# A helical minibinder against polyhydroxyalkanoic acid synthase

The starting design is an 85-residue minibinder that lays two helices across a largely nonpolar face of bacterial polyhydroxyalkanoic acid synthase. All structures and binding outcomes described here come from computational prediction, not from measurement.

Target sequence, possibly one domain of the enzyme: MNKPLTVTIPHQLGREEAKRRLVTGIGQARGYLETVASRIEEQWTGDRLDFHLVALAQAVSGRIDVLDDRVEMEVQLPWALGLLANKIKDRVQRQGTLMLEKKS

Starting design: MSPSQRIARATIQTVMDFGAVSVEQFHKAKRAGSSPEFIGTGRYYALATANRLKKNRENIEPGDKDFIQEVTDSIEFLEDFLRKN

Co-folded model of the target and the binder:
């Protein structure tokens, strides 16, 4: 089994606010995600989001855990998308950081 | 640029990267003497990517001329590859 793509995004928002921003951000992004992916399924269980989608004819699954001081994400990328793992990680890290930055 | 716009741009850039990698893997597989089925997978991904990028381009803000051109160039690269292979 290949090692999953892992991303950790620190934050200073606290668990409840971080989850709220993720829910809002995922909702805002859904229209754009549907231009590159289909059969997007997501389910929250407490502070864990499990997701599954088909992108470029390839099944992608993973999870996001919302913690008090960070968000942890694990993504199972199929082989072809795995060739882009580092670029995907960098983009997710950058967008996640912006989404969870404290505004004062 | 709004958070939604940044995500949209990053998503499209990832699709363009996938197209380029698909072409590269097609050529590598062909040089390595891989099965016709495996070689065909790279071509299929390039075709799927070109079609997806055409739809994605419709969602780019009309004022973002440089990005629209970048996506257009990527589509043309993939279509040229598909015509020759």
């Amino acid at each position: 089994m290949n090692k999953p793509l892992t991303v950790t995004i620190p934050h200073q928002l606290g668990r409840e606010e971080a989850k709220r921003r993720l829910v809002t951000g995922i909702g805002q992004a859904r229209g754009y995600l549907e231009t590159v992916a289909s059969r997007i399924e997501e389910q929250w269980t407490g502070d864990r989001l499990d997701f599954h989608l088909v992108a470029l004819a390839q099944a992608v699954s993973g999870r996001i855990d919302v913690l008090d001081d960070r968000v942890e994400m694990e993504v199972q990328l199929p082989w072809a998308l795995g060739l882009l793992a580092n670029k995907i990680k960098d983009r997710v890290q950058r967008q996640g950081t912006l989404m969870l930055e404290k505004k004062s | 640029m709004s958070p939604s716009q940044r995500i949209a741009r990053a998503t499209i850039q990832t699709v363009m990267d996938f197209g380029a990698v698909s072409v590269e893997q097609f050529h590598k597989a062909k040089r390595a003497g891989s099965s016709p089925e495996f070689i065909g997978t790279g071509r299929y991904y390039a075709l799927a990517t070109a079609n997806r990028l055409k739809k994605n381009r419709e969602n780019i803000e009309p004022g973002d001329k440089d990005f629209i051109q970048e996506v257009t160039d990527s589509i043309e690269f993939l279509e040229d590859f598909l015509r020759k292979n």

Along binder helix 1, I7, A8, T11 and V15 meet the target helix bearing A29, Y32 and V36. Binder T14 and D17 reach target K87, I88 and R91, and binder F18 sits among target L56, A80, L81 and L84. Helix 2 sets Y44 and Y45 beside target A57 and Q58, while its R52 and N56 hydrogen-bond to target T35.

Each mutant is made from the incumbent, the best design so far, and compared with it. Substitutions are always in the binder.

## Charged side chains at the interface

The first mutant carries D17→M. The aspartate lies against target L84 and K87 and forms salt bridges with K87 and R91. The substitution is predicted to be damaging, and D17 stays. The mutant cannot be placed reliably on the target, so its contacts are unknown. Methionine probably fails because it leaves the neighbouring positive charges without a partner.

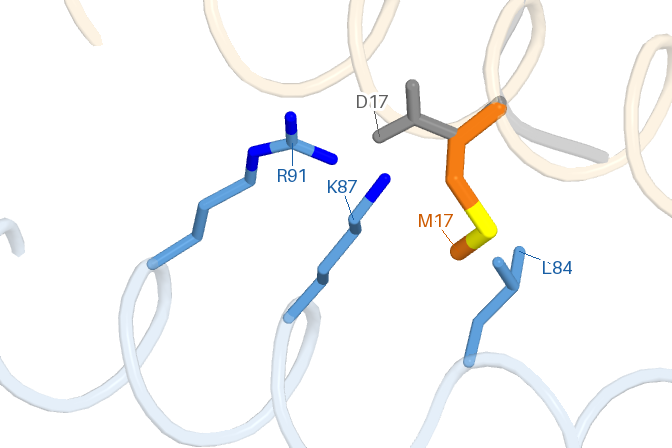
D17→M, overlaid on the incumbent's pose, with the old side chain in gray, the new one in orange, and target L84, K87 and R91 in blue. Throughout, dashed lines are the polar contacts of just the one model drawn; the text follows the consensus of the predictions, so the two can differ.

R52→S replaces an arginine that hydrogen-bonds to the backbone of target T35 and rests on target T35, V36 and L56. Computed binding goes up, and this mutant becomes the incumbent. Serine only grazes those residues. Binder N56 also loses its hydrogen bond to the T35 backbone, while binder Q25 gains contact with target W79. The contacts do not readily explain the gain, but holding a long, charged side chain against a nonpolar patch may cost more than its hydrogen bond repays.

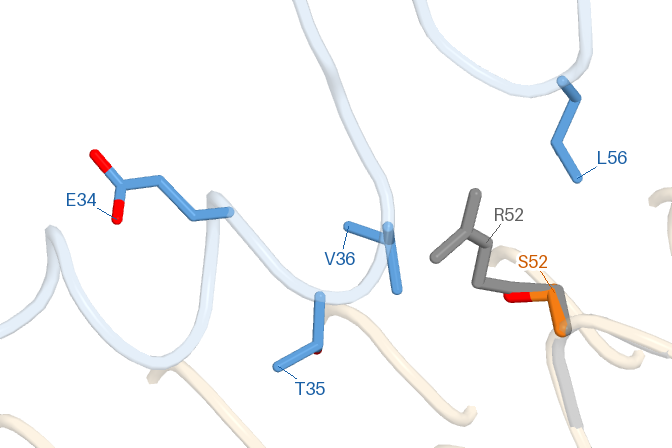
R52→S beside target E34, T35, V36 and L56.

## The contact face of helix 1

I7→T and Q13→W come together. The isoleucine touches target A29 and Q95, and the glutamine just reaches target R91. The pair is predicted to be severely damaging and is dropped. No dependable bound structure emerges. Threonine may weaken a nonpolar contact, or tryptophan may crowd the area around R91, but the effects cannot be separated.

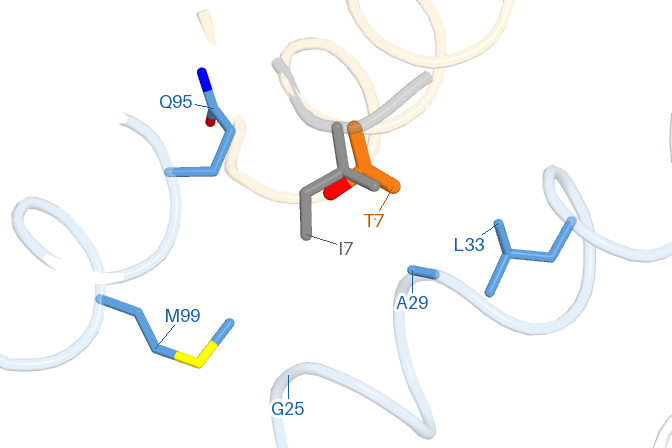
I7→T, overlaid on the incumbent's pose, with target G25, A29, L33, Q95 and M99.

A10→L enlarges a residue in faint contact with target R91 and Q95. Computed binding goes down sharply, so alanine is retained. The mutant's position on the target is again uncertain. A plausible reading is that the helices pass too closely here to admit leucine: a light contact need not mean there is room to spare.

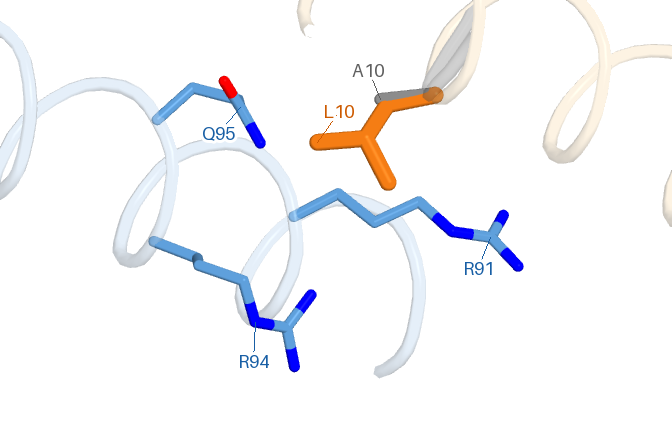
A10→L, overlaid on the incumbent's pose, near target R91, R94 and Q95.

The next mutant combines A8→L and V15→F. In the incumbent, the alanine touches target Y32 and the valine touches target L56. The combination is predicted to be advantageous, and both substitutions are carried forward. Binder L8 stays against Y32, and binder F15 spans target V36 and L56, although binder Q25 leaves target W79. Larger nonpolar side chains probably cover this surface more fully, but neither can be credited alone.

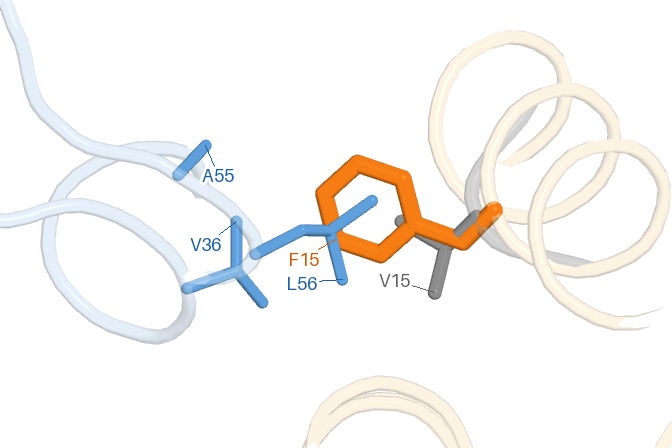
V15→F with target V36, A55 and L56.

## The contact face of helix 2

N56→L alters a binder asparagine that now rests against target V36. Computed binding goes up by a large margin, making this the incumbent. The leucine touches target Y32 as well as V36. On helix 1, binder S4 gains hydrogen bonding to Y32, and binder I7 meets target G25. An aromatic ring and a valine likely suit leucine better than an amide that must give up water, and the additional contacts suggest that the neighbouring helix settles more closely too.

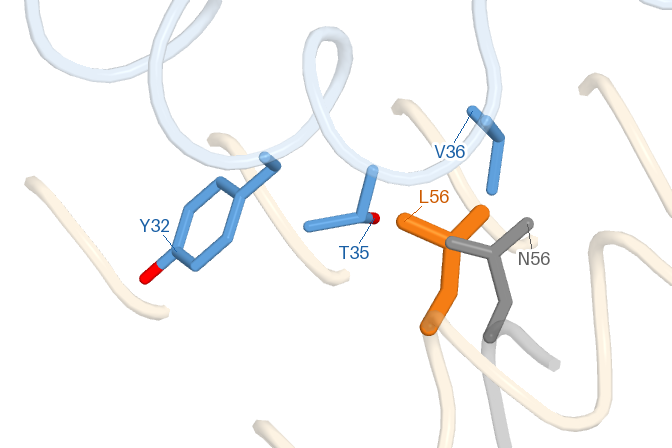
N56→L with target Y32, T35 and V36.

Y44→S removes a ring that leans on A57, in a target loop. The substitution is predicted to be tolerated, without a gain, and the incumbent stands. Serine makes no lasting contact with the target, which suggests that the ring contributes little.

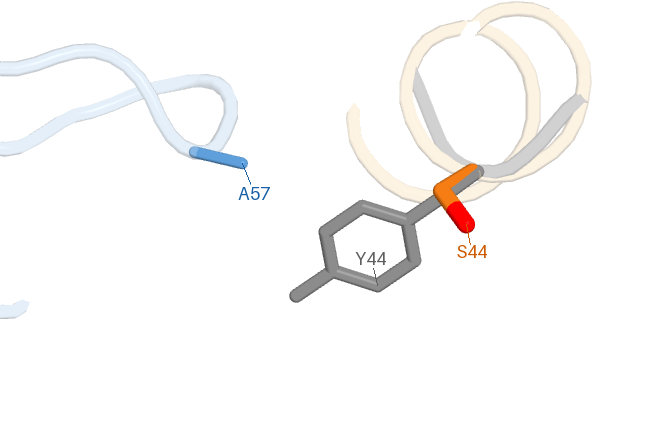
Y44→S near target A57.

Y44→I puts a branched aliphatic side chain in place of the same tyrosine over target A57. Computed binding is essentially unchanged, and tyrosine remains. Isoleucine only brushes A57, so its nonpolar bulk apparently finds little to cover.

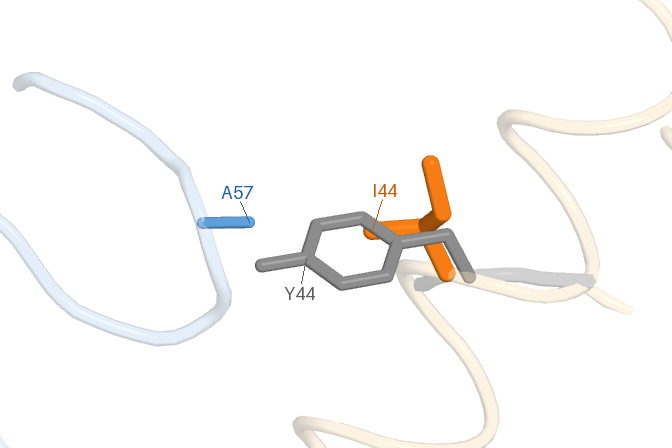
Y44→I near target A57.

## The basic patch and the periphery

T14→L replaces a threonine that touches target I88 and hydrogen-bonds to target R91. It is predicted to be harmful and is not kept. Leucine contacts both residues but cannot make the hydrogen bond. Binder Q13 now bonds to R91 instead, and binder D17 gains packing against target K87. Any cost of losing the hydroxyl may depend on how well the surrounding interface compensates.

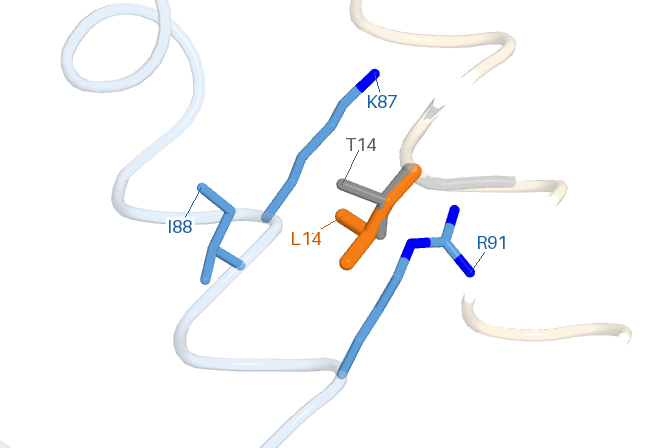
T14→L with target K87, I88 and R91.

A32→E adds a charge at a helix 1 position that has no persistent contact with the target. The change is predicted to be harmless, but it does not displace the incumbent. Glutamate also stays clear of the target, presumably facing solvent.

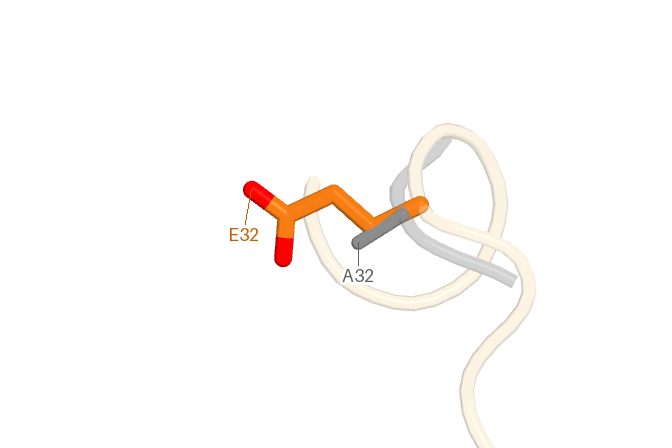
A32→E, with no target residue near enough to show.

Y44→L again exchanges the tyrosine lying on target A57. Computed binding holds level, and the incumbent is kept. Leucine preserves the contact with A57, yet has the same outcome as serine, which loses it. This contact therefore seems dispensable.

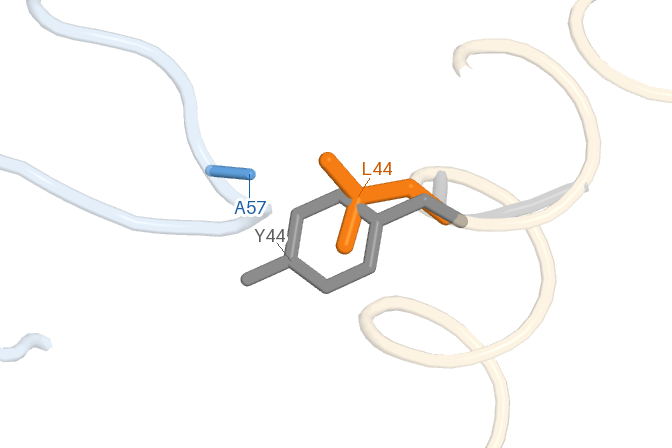
Y44→L near target A57.

E61→D shortens an acidic residue in a binder loop that does not engage the target. The substitution is predicted to be neutral and is not adopted. Aspartate keeps the charge and likewise finds no partner, so little change would be expected.

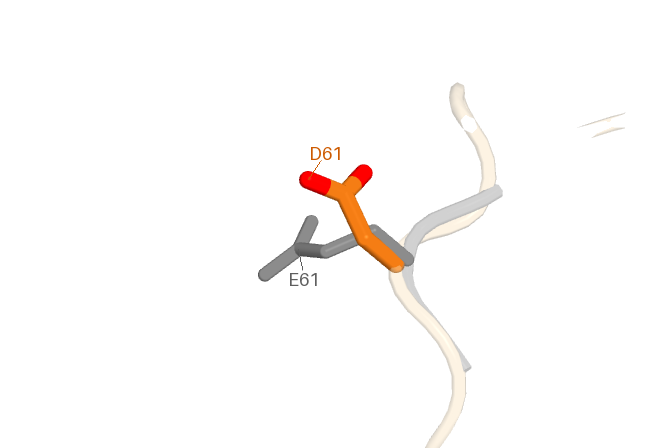
E61→D, with no target residue within drawing range.

## Around target L33 and V36

F15→Y and S52→T are made together. In the incumbent, the phenylalanine nestles against target L33, V36 and L56, and the serine touches V36. Computed binding goes down steeply, and neither substitution is kept. Tyrosine retains only target L56, while threonine still meets V36. Contacts also lapse elsewhere, including binder I7 with target Q28 and binder F18 with target Q58. A hydroxyl forced into a nonpolar site is a likely cause, though the added methyl group at binder position 52 may share the blame.

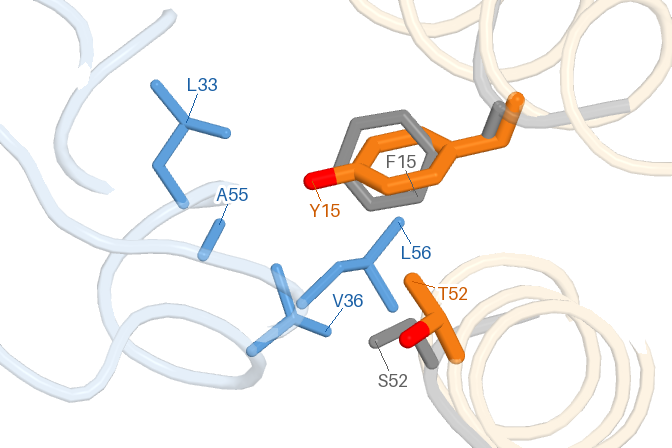
F15→Y and S52→T with target L33, V36, A55 and L56.

T11→I changes a threonine that only skims target L33. The substitution is predicted to be helpful and joins the incumbent. Isoleucine fits against target A29, Y32 and L33. It keeps the branched shape of threonine while exchanging the hydroxyl for an ethyl group, which probably fills a nonpolar gap along the target helix.

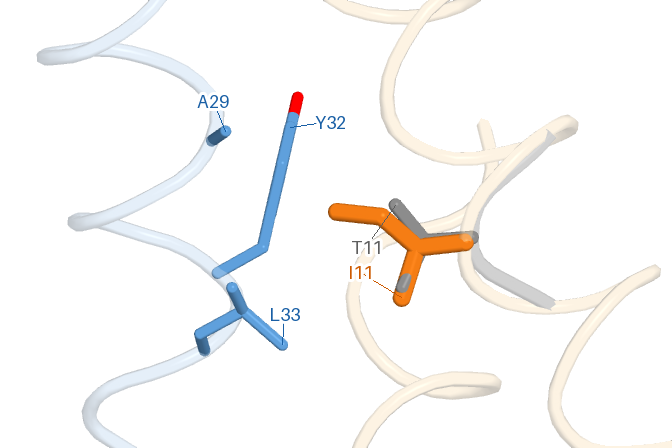
T11→I with target A29, Y32 and L33.

## The polar borders

R6→Q replaces an arginine that lies along target Q95 and L98. It is predicted to be tolerated but brings no benefit, so arginine stays. Glutamine makes only glancing contact with the same residues, implying that neither the charge nor the longer reach matters much.

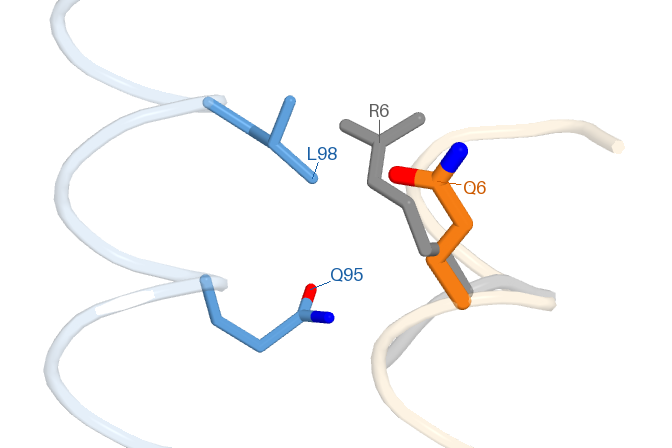
R6→Q with target Q95 and L98.

S52→R and N59→E form the next mutant. The serine touches target V36, and the asparagine touches target Y32. Together the substitutions are predicted to be damaging, and the incumbent stands. Arginine hydrogen-bonds to the V36 backbone and contacts target V36 and L56, while glutamate stays against Y32. However, binder F15 loses target L33, and binder Y45 loses its packing with target A57 and Q58. A bulky arginine may displace its neighbours, which would agree with the earlier gain from serine, but an effect of the glutamate cannot be excluded.

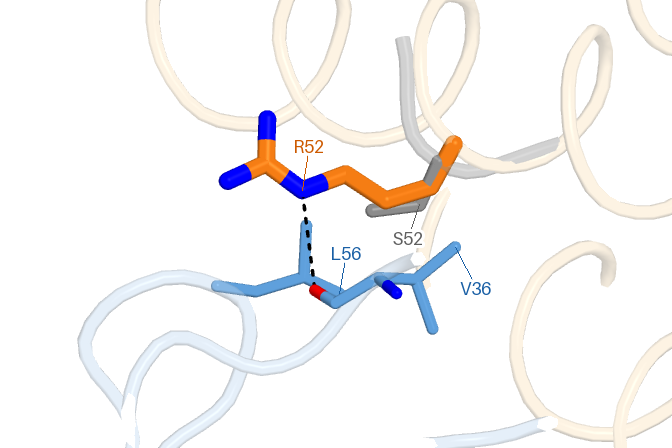
S52→R with target V36 and L56.

T14→L is repeated, now in an incumbent carrying I11. The threonine still touches target I88 and hydrogen-bonds to target R91. This time computed binding stays about the same, and threonine is retained. As before, leucine contacts I88 and R91, and binder Q13 takes up a hydrogen bond to R91. These contacts do not explain the milder outcome, though firmer packing one helical turn away may make the hydroxyl less important.

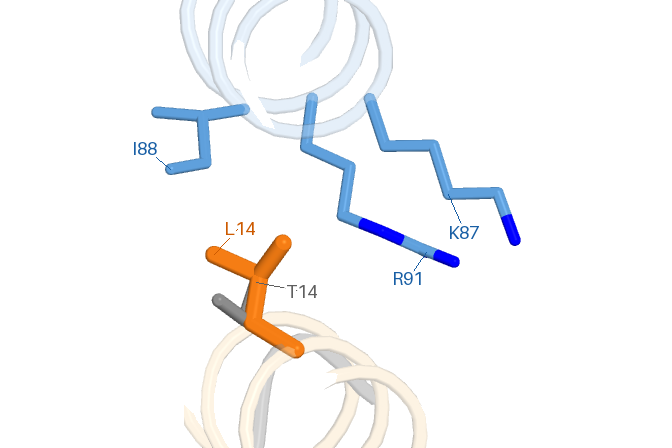
T14→L in the design carrying I11, with target K87, I88 and R91.

## The assembled interface

The best design of the series carries A8→L, T11→I, V15→F, R52→S and N56→L. Its computed binding is far above that of the starting design, and its interface is predicted with confidence.

Final design: MSPSQRILRAIIQTFMDFGAVSVEQFHKAKRAGSSPEFIGTGRYYALATANSLKKLRENIEPGDKDFIQEVTDSIEFLEDFLRKN

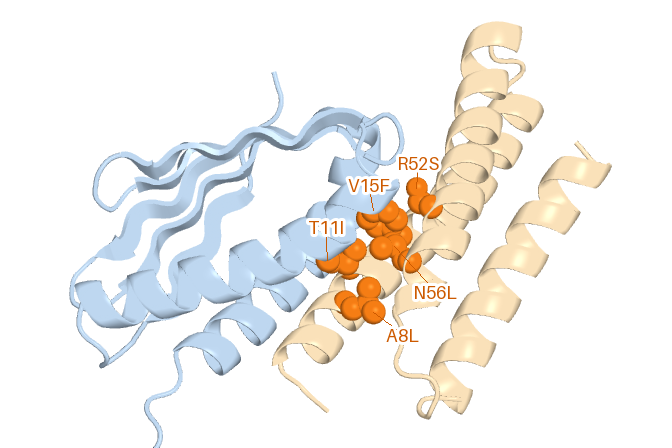
The final complex, with the target in pale blue, the binder in pale orange, and side chains that differ from the starting design as orange spheres.

The predictions favor a binder that covers target A29, Y32, L33, V36 and L56 with nonpolar side chains. The clearest evidence is for leucine at binder position 56 and isoleucine at 11, with L8 and F15 supported as a pair. Binder I7, F18, V21 and Y45 extend the modelled contact surface, although none is tested alone.

Opposite target K87 and R91, the predictions favor an acidic residue at binder position 17, while at 14 threonine does at least as well as leucine. Small side chains are preferred at binder positions 10 and 52, where alanine outranks leucine and serine outranks arginine. Binder positions 6, 32, 44 and 61 appear indifferent to the substitutions tried.

The changes to avoid, on this computed evidence, are removing the charge at binder position 17, adding bulk at 10, restoring arginine at 52, and the pairs I7→T with Q13→W and F15→Y with S52→T. Each of those pairs puts a hydroxyl on a nonpolar contact while enlarging a side chain elsewhere in the interface.